Client: The target is a MaoC-like domain-containing protein from Alphaproteobacteria: MQQAIEQLFLEDFSTAQTFPGPSRNISKADVLSFAALTGDKHPLHYNDDYAKSTRFGRPIVHGLHLMALTALGATQLSRQLTASMIALLEQQASFKKPVFEDDTVRSQFEIERIEHRPGRVWGKLRIKVRLLNQRDEIVLAGQHVYAIRYRAGAKVQGNA

The starting minibinder is: DIEDLLDMDLTIEEWLDKLMDEFKANGADPSDEEDAAKINDALDVFMQEGGKAAVKEVKKLIN

Co-folded model of the target and the binder:
Amino acid sequence: MQQAIEQLFLEDFSTAQTFPGPSRNISKADVLSFAALTGDKHPLHYNDDYAKSTRFGRPIVHGLHLMALTALGATQLSRQLTASMIALLEQQASFKKPVFEDDTVRSQFEIERIEHRPGRVWGKLRIKVRLLNQRDEIVLAGQHVYAIRYRAGAKVQGNA
Amino acid sequence: DIEDLLDMDLTIEEWLDKLMDEFKANGADPSDEEDAAKINDALDVFMQEGGKAAVKEVKKLIN
């Protein structure tokens, strides 16, 4: 389907704007797929006897799997950043609570800071990110930093 | 010399800045639509094809 999706540039953002992210149920199969993809086969993530002896009591989802679930590309906002997104520059995450098989997590994004760079074609967009579980508890808190174009001289995706 | 960038251990951000700086050093005005378009083309080449391709593209665009 050929609809022009309105493109957003650095000038279009304001601090404190919020954007929703997807909600994802994390199945056993998802955890096993992440382990296979990354090679991270630590028994904490799948071995019941091993995990039983830990403070978690059950296997937990990989922390890096949770970081991957903060991907901006999985959001509706990302469709409006096709023309302006240059790169993910940095990310940081703090893990607040364990996440278990069959938990559901959702991402939330908030524009924390816009670092305008006069005399340049791009600036930085700092986005505060959170994952919340089905009990509305924060399980991950972090930040993404993106290089985003200004409108002048940028190619417009879709109709350009 | 812009080719010196290829011998440096640069982050993505540093690459984007230094490619842009090269355009400005050669008289480009990033507030000018045509100049901004050239700069953005080179940044896209960097992100898609890497530093060697980007250096080659910058040299073409500033001549």
């Amino acid at each position: 389907m050929q609809q022009a999706i309105e493109q957003l540039f650095l000038e279009d953002f304001s601090t404190a704007q919020t954007f929703p992210g997807p909600s994802r149920n994390i199945s056993k199969a998802d955890v096993l797929s992440f382990a296979a993809l990354t090679g991270d086969k630590h028994p904490l993530h799948y071995n019941d006897d091993y995990a039983k002896s830990t403070r978690f009591g059950r296997p937990i989802v990989h922390g890096l799997h949770l970081m991957a679930l903060t991907a901006l590309g999985a959001t509706q906002l990302s469709r409006q950043l096709t023309a302006s997104m240059i790169a993910l520059l940095e990310q940081q995450a703090s893990f607040k609570k364990p996440v278990f098989e069959d938990d559901t997590v959702r991402s939330q994004f908030e524009i924390e800071r816009i670092e305008h760079r006069p005399g340049r074609v791009w600036g930085k967009l700092r986005i505060k990110v959170r994952l919340l579980n089905q009990r509305d508890e924060i399980v991950l808190a972090g930040q993404h930093v993106y290089a985003i174009r200004y409108r002048a001289g940028a190619k417009v995706q879709g109709n350009a | 010399d812009i080719e010196d960038l290829l011998d440096m251990d640069l982050t993505i951000e540093e690459w984007l800045d230094k490619l842009m700086d090269e355009f400005k050093a050669n008289g480009a005005d990033p507030s000018d639509e045509e100049d901004a378009a050239k700069i953005n083309d080179a940044l896209d080449v960097f992100m898609q094809e890497g530093g060697k391709a980007a250096v080659k593209e910058v040299k073409k665009l500033i001549n």

Consultant: All structures and binding outcomes here are computed, not measured.

Client: Is the Ser31→Glu variant a stronger binder than the starting design?

Consultant: No, it is predicted to be equivalent. Neither serine nor glutamate at this loop position keeps steady contact with the target, so the starting design remains the baseline.

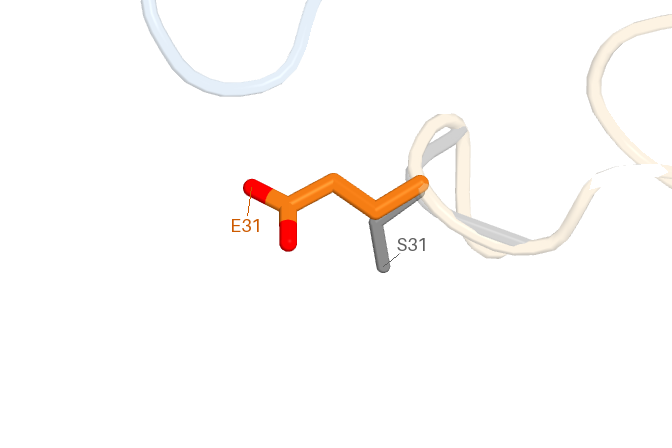
Ser31→Glu, with the old side chain gray and the new one orange; target residues, blue in other close-ups, are too distant to draw. These views use one predicted model apiece and draw its polar contacts as dashes; a bond that most other predictions lack is treated as absent in the text.

Client: Does Leu16→Glu, in helix 2, bind more tightly?

Consultant: No, predicted binding is weaker. Leucine rests against target Ile86 and Trp122, whereas the variant finds no reliable placement. Burying a charge against those nonpolar side chains is probably costly.

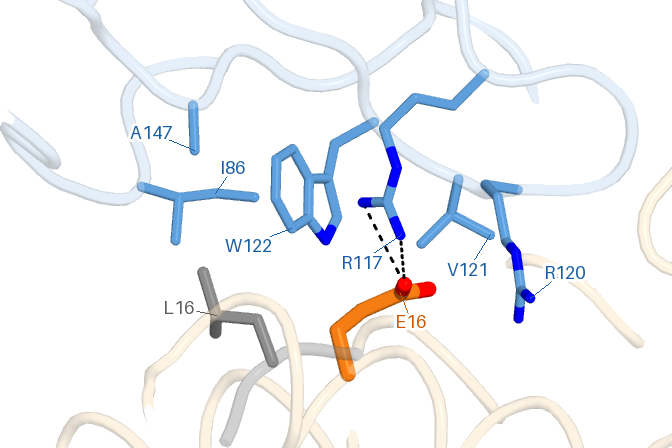
Leu16→Glu near target Ile86 and Trp122.

Client: Is helix 3 likely to gain or lose affinity with Asn40→Asp and Leu43→Phe?

Consultant: It is predicted to lose affinity. Asn40 hydrogen-bonds to target Arg149 and the Gly153 backbone, while Leu43 grazes target Ile86, Val121 and Trp122. Aspartate lacks asparagine's hydrogen-bond donor and phenylalanine needs more room, but the uncertain pose implicates neither specifically.

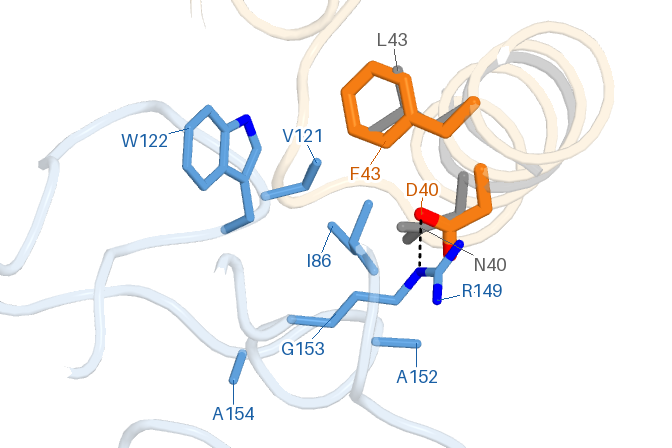
Asn40→Asp and Leu43→Phe near target Arg149, Gly153 and Trp122.

Client: Consider Pro30→Phe, Ala37→Leu and Asp44→Ser. Do they raise, lower or preserve binding?

Consultant: They lower predicted binding, leaving no dependable pose. The loop's Pro30 lies against target Gly119 and Arg120. In helix 3, Ala37 meets target Gly153 and Asp44 pairs with target Arg149. Added bulk or the lost charge could be responsible.

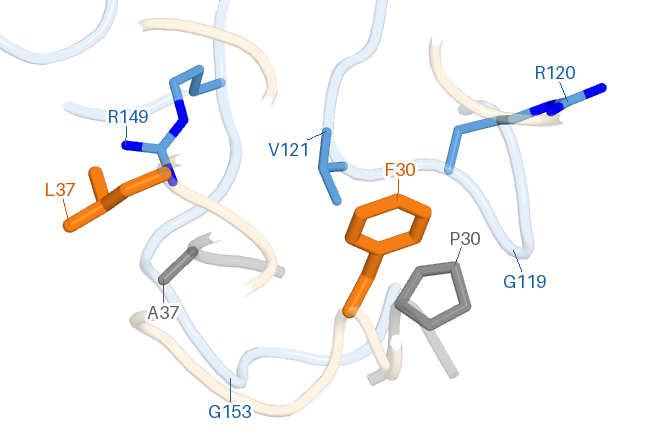
Pro30→Phe and Ala37→Leu near target Gly119, Arg120 and Gly153.

Client: Do Ile12→Leu, Leu16→Ala and Asp21→Glu, all in helix 2, make a stronger binder?

Consultant: No, a weaker one in the model, with uncertain placement. Ile12 contacts target Leu89, and Asp21 forms a salt bridge with target Arg120. Their replacements are conservative, so I suspect alanine, too short to cover target Ile86 and Trp122, though this step cannot isolate it.

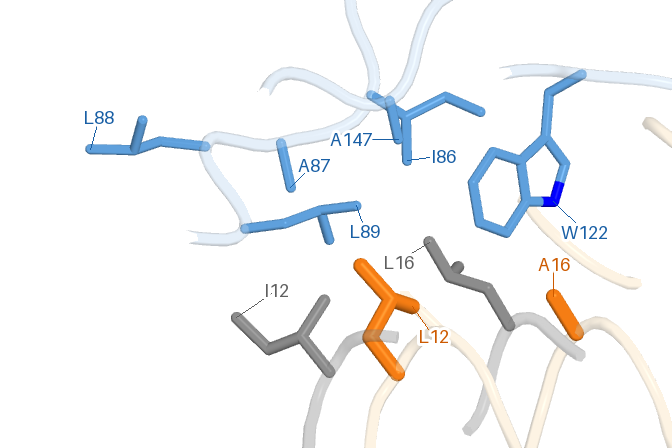
Leu16→Ala and Ile12→Leu near target Ile86, Leu89 and Trp122.

Client: Is binding tighter with Asp17→Asn, Leu43→Ile and Asp44→Val?

Consultant: No, it is expected to be weaker, and the pose is unresolved. Asp17, in helix 2, bridges target Arg117 and Arg120; Asp44 bridges target Arg149. Neutralizing both plausibly hurts, and branched isoleucine and valine may also suit helix 3 less well.

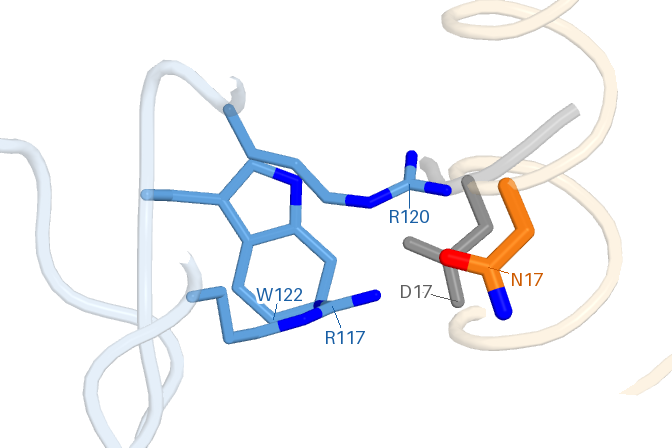
Asp17→Asn, overlaid on the earlier pose, near target Arg117, Arg120 and Trp122.

Client: Would Ile12→Leu, Pro30→Leu and Glu33→Lys gain or lose affinity?

Consultant: They are predicted to lose it, with no settled pose. Glu33, in helix 3, touches target Ala152 and hydrogen-bonds to the target's Gly153 backbone. Reversing its charge beside a basic surface may hurt, as may loosening the proline loop or reshaping the contact with target Leu89.

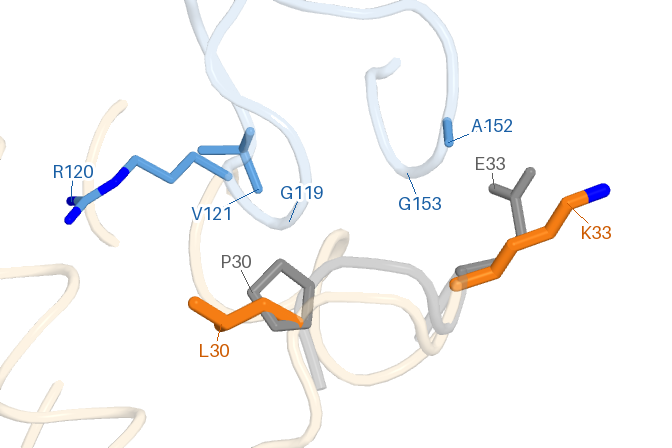
Pro30→Leu and Glu33→Lys near target Arg120, Ala152 and Gly153.

Client: Consider Ala36→Asn in helix 3. What happens to binding?

Consultant: The model preserves it. Alanine only skims the target, while asparagine reaches target Ala152. However, binder Lys24 loses its hydrogen bond to target Gly119, and binder Glu33 loses its hold on target Ala152 and Gly153. The changes may cancel, and the baseline stays.

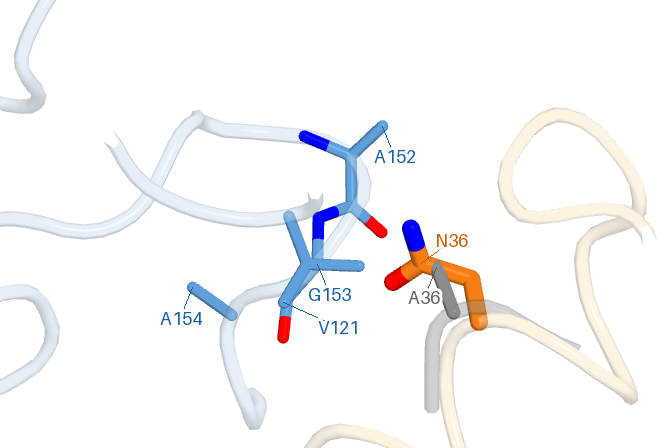
Ala36→Asn near target Val121, Ala152 and Gly153.

Client: Is the variant with Met8→Gln, Ala37→Lys and Leu61→Ser a stronger binder?

Consultant: Yes, it is predicted to be stronger and becomes the baseline. Position 8, in a loop, and position 61, in helix 4, have no steady target contact before or after, and Lys37 gives up alanine's contact with target Gly153. Binder Ala36 now meets target Ala152, while binder Glu33 loses its hydrogen bond. These contacts do not explain the gain.

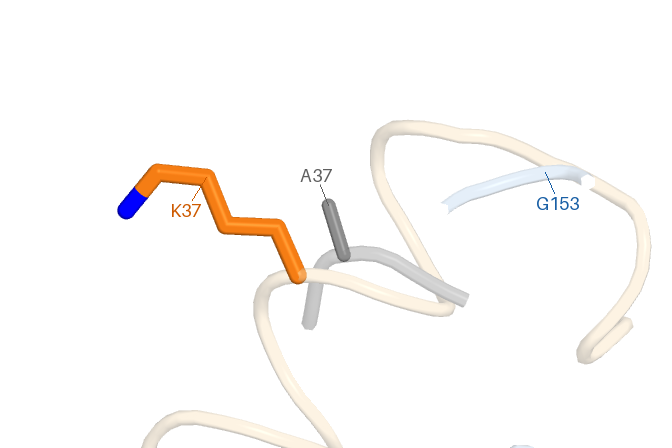
Ala37→Lys near target Gly153.

Client: Do Glu13→Arg, Ala36→Arg and Leu43→Thr tighten binding?

Consultant: No, predicted binding is much weaker, with no trustworthy pose. Glu13, in helix 2, touches target Leu89 and pairs with target Lys124, despite lying near target Glu90. Arginine could repel that lysine, Arg36 could crowd target Ala152, and threonine offers less nonpolar surface at 43.

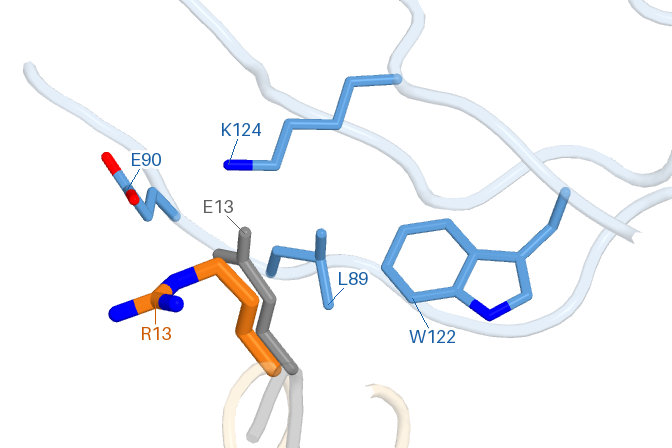
Glu13→Arg near target Leu89, Glu90 and Lys124.

Client: Are Lys24→His and Leu43→Phe likely to gain or lose affinity?

Consultant: They are expected to lose it. Phenylalanine settles against target Ile86, Val121 and Trp122, and binder Glu13 gains a salt bridge with target Arg117. But histidine drops Lys24's hydrogen bond from helix 2 to the target's Gly119 backbone. Binder Asp17, Glu33 and Asn40 also lose contacts with target Arg120, Ala152 and Val121, respectively. Better local packing need not improve the whole interface.

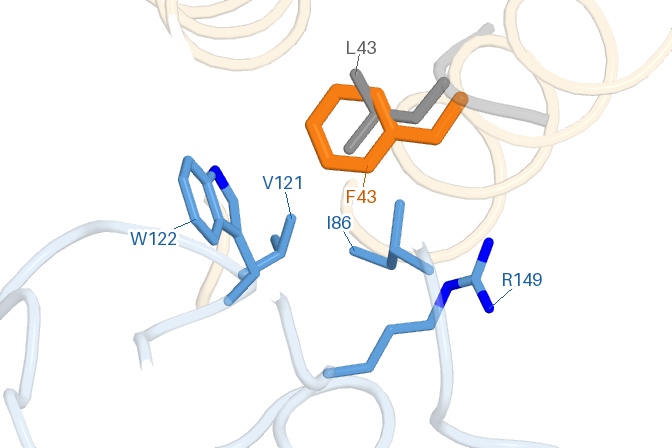
Leu43→Phe near target Ile86, Val121 and Trp122.

Client: Consider Asp21→Glu with Ile39→Lys. Is binding raised, lowered or preserved?

Consultant: It is lowered sharply in the prediction, and placement is unclear. Ile39, in helix 3, rests on target Val121; lysine would bring positive charge to that nonpolar contact, near target Arg120. That seems likelier to hurt than lengthening the acid at 21, though neither is tested alone.

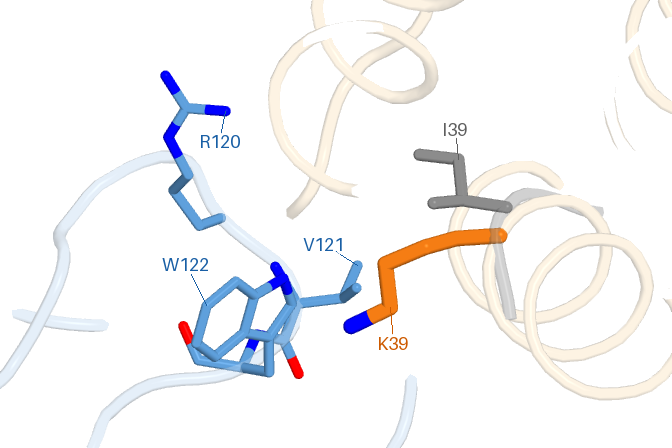
Ile39→Lys, overlaid on the earlier pose, near target Arg120, Val121 and Trp122.

Client: Do Leu16→Gln, Lys24→Ile and Glu33→Arg make a stronger binder?

Consultant: No, a far weaker one by prediction, without a stable placement. Glutamine makes the contact with target Ile86 and Trp122 polar, isoleucine's side chain cannot hydrogen-bond to target Gly119, and arginine reverses the charge beside target Ala152. All could contribute.

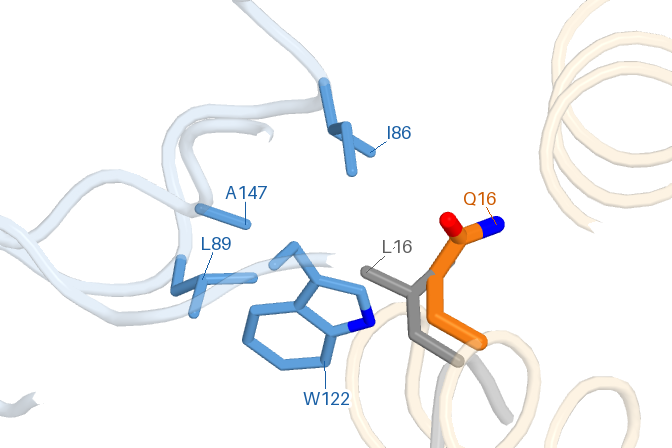
Leu16→Gln near target Ile86 and Trp122.

Client: Does the variant with Leu16→Arg, Ile39→Trp and Asn40→Ser bind more tightly?

Consultant: No, computed binding is much weaker and the pose unreliable. Arginine puts charge into leucine's nonpolar site, tryptophan may crowd target Val121, and serine may fall short of asparagine's partner, target Arg149.

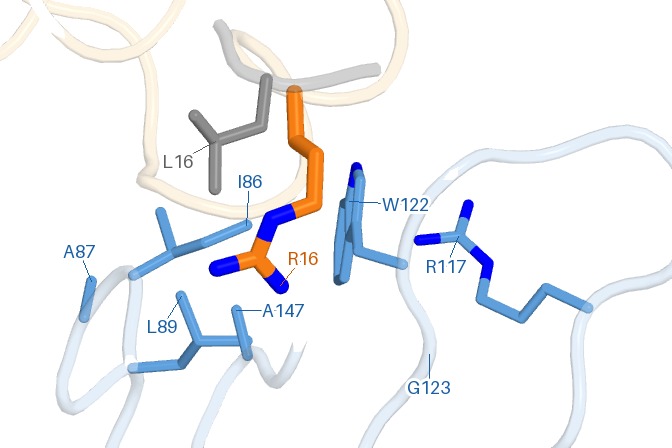
Leu16→Arg, overlaid on the earlier pose, near target Ile86, Arg117 and Trp122.

Client: Would Ile12→Phe, Lys24→Glu and Leu43→Met gain or lose affinity?

Consultant: They are predicted to lose a great deal, with no convincing pose. Phenylalanine may fit poorly against target Leu89, and glutamate cannot donate lysine's hydrogen bond to target Gly119. Methionine's effect at the lightly contacting position 43 cannot be separated out.

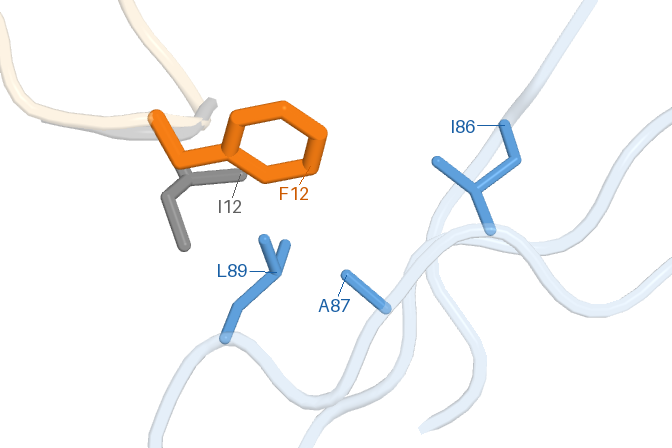
Ile12→Phe near target Ile86, Ala87 and Leu89.

Client: Consider Met20→Glu in helix 2. Does it raise, lower or preserve binding?

Consultant: It raises predicted binding and joins the baseline. Glutamate keeps methionine's packing against target Arg120 and Val121, adding a salt bridge to the arginine and a hydrogen bond to the valine's backbone. Its charge has partners here, which probably outweighs binder Lys24 now lying near target Arg120 and binder Glu13 packing less against target Lys124.

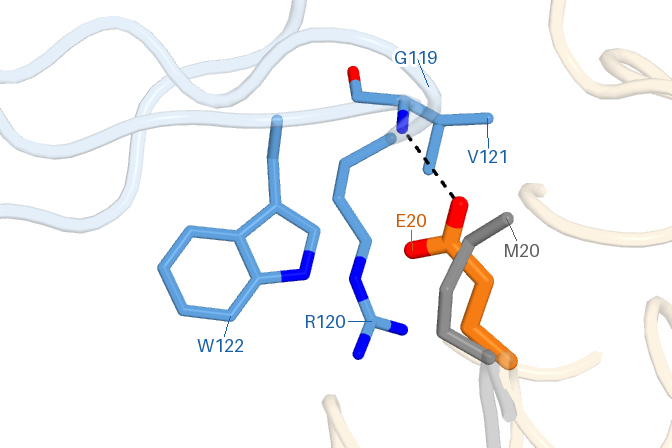
Met20→Glu near target Arg120 and Val121.

Client: Is the variant with Ser31→Glu and Leu43→His a stronger binder?

Consultant: Yes, it is predicted to be stronger, and both substitutions are kept. Ser31 now brushes target Gly153 and Ala154, whereas glutamate lies against target Lys155. Histidine contacts the target as lightly as leucine but also approaches target Arg149. Binder Asn40 trades its target Val121 contact for a backbone hydrogen bond with Arg149, while binder Glu13 and Asp17 gain packing on target Trp122 and Arg120, respectively. Ser31→Glu alone was neutral on the starting design, so the gain may reflect histidine, the pairing or the changed baseline.

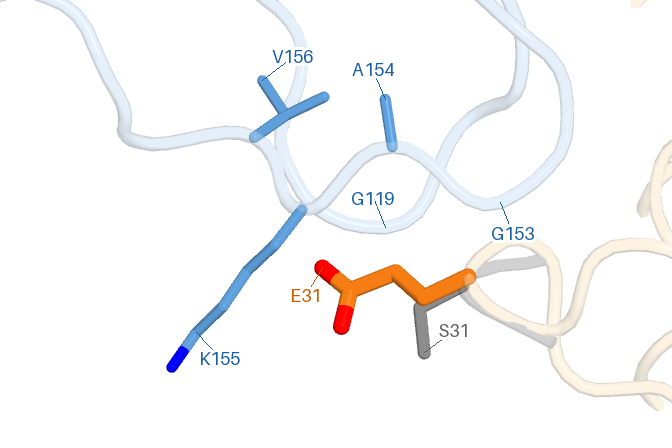
Ser31→Glu near target Gly153, Ala154 and Lys155.

Client: Which design is best overall?

Consultant: This one, carrying Met8→Gln, Met20→Glu, Ser31→Glu, Ala37→Lys, Leu43→His and Leu61→Ser. It has a confidently modelled interface and is predicted to bind far better than the start: DIEDLLDQDLTIEEWLDKLEDEFKANGADPEDEEDAKKINDAHDVFMQEGGKAAVKEVKKSIN

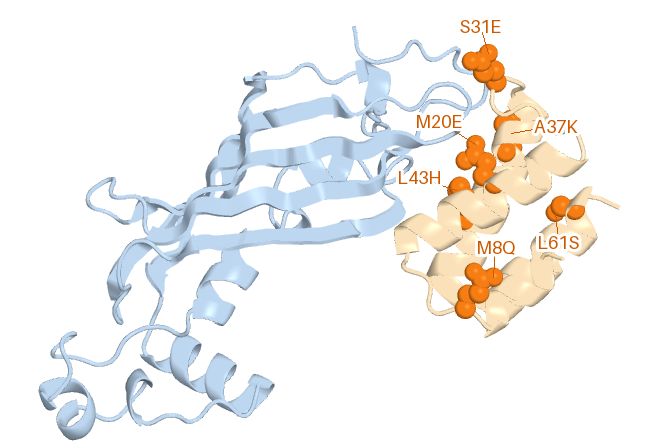
The final complex, with the target pale blue, the binder pale orange and the substituted side chains as orange spheres.

Client: What does this target want from a binder?

Consultant: The predictions favor nonpolar packing flanked by acids. Binder Leu16 covers target Ile86 and Trp122, Ile12 meets Leu89, Ile39 meets Val121, and Met47 meets Ile86 and Ala87. Among the binder's acids, Glu13 pairs with target Lys124, Asp17 with Arg117 and Arg120, Glu20 and Asp21 with Arg120, and Asp44 with Arg149. Binder Lys24 and Asn40 supply hydrogen bonds to target Gly119 and Arg149, while Pro30 rests against that Gly119 loop.

Single substitutions give the clearest lessons: glutamate is favored at 20, where it finds partners, and disfavored at the nonpolar site 16. More tentatively, since the evidence comes from combined changes, avoid shrinking Leu16, adding bulk at 12 or 39, placing phenylalanine at 43, replacing Pro30, Lys24 or Asn40, and neutralizing or reversing the acids facing the target.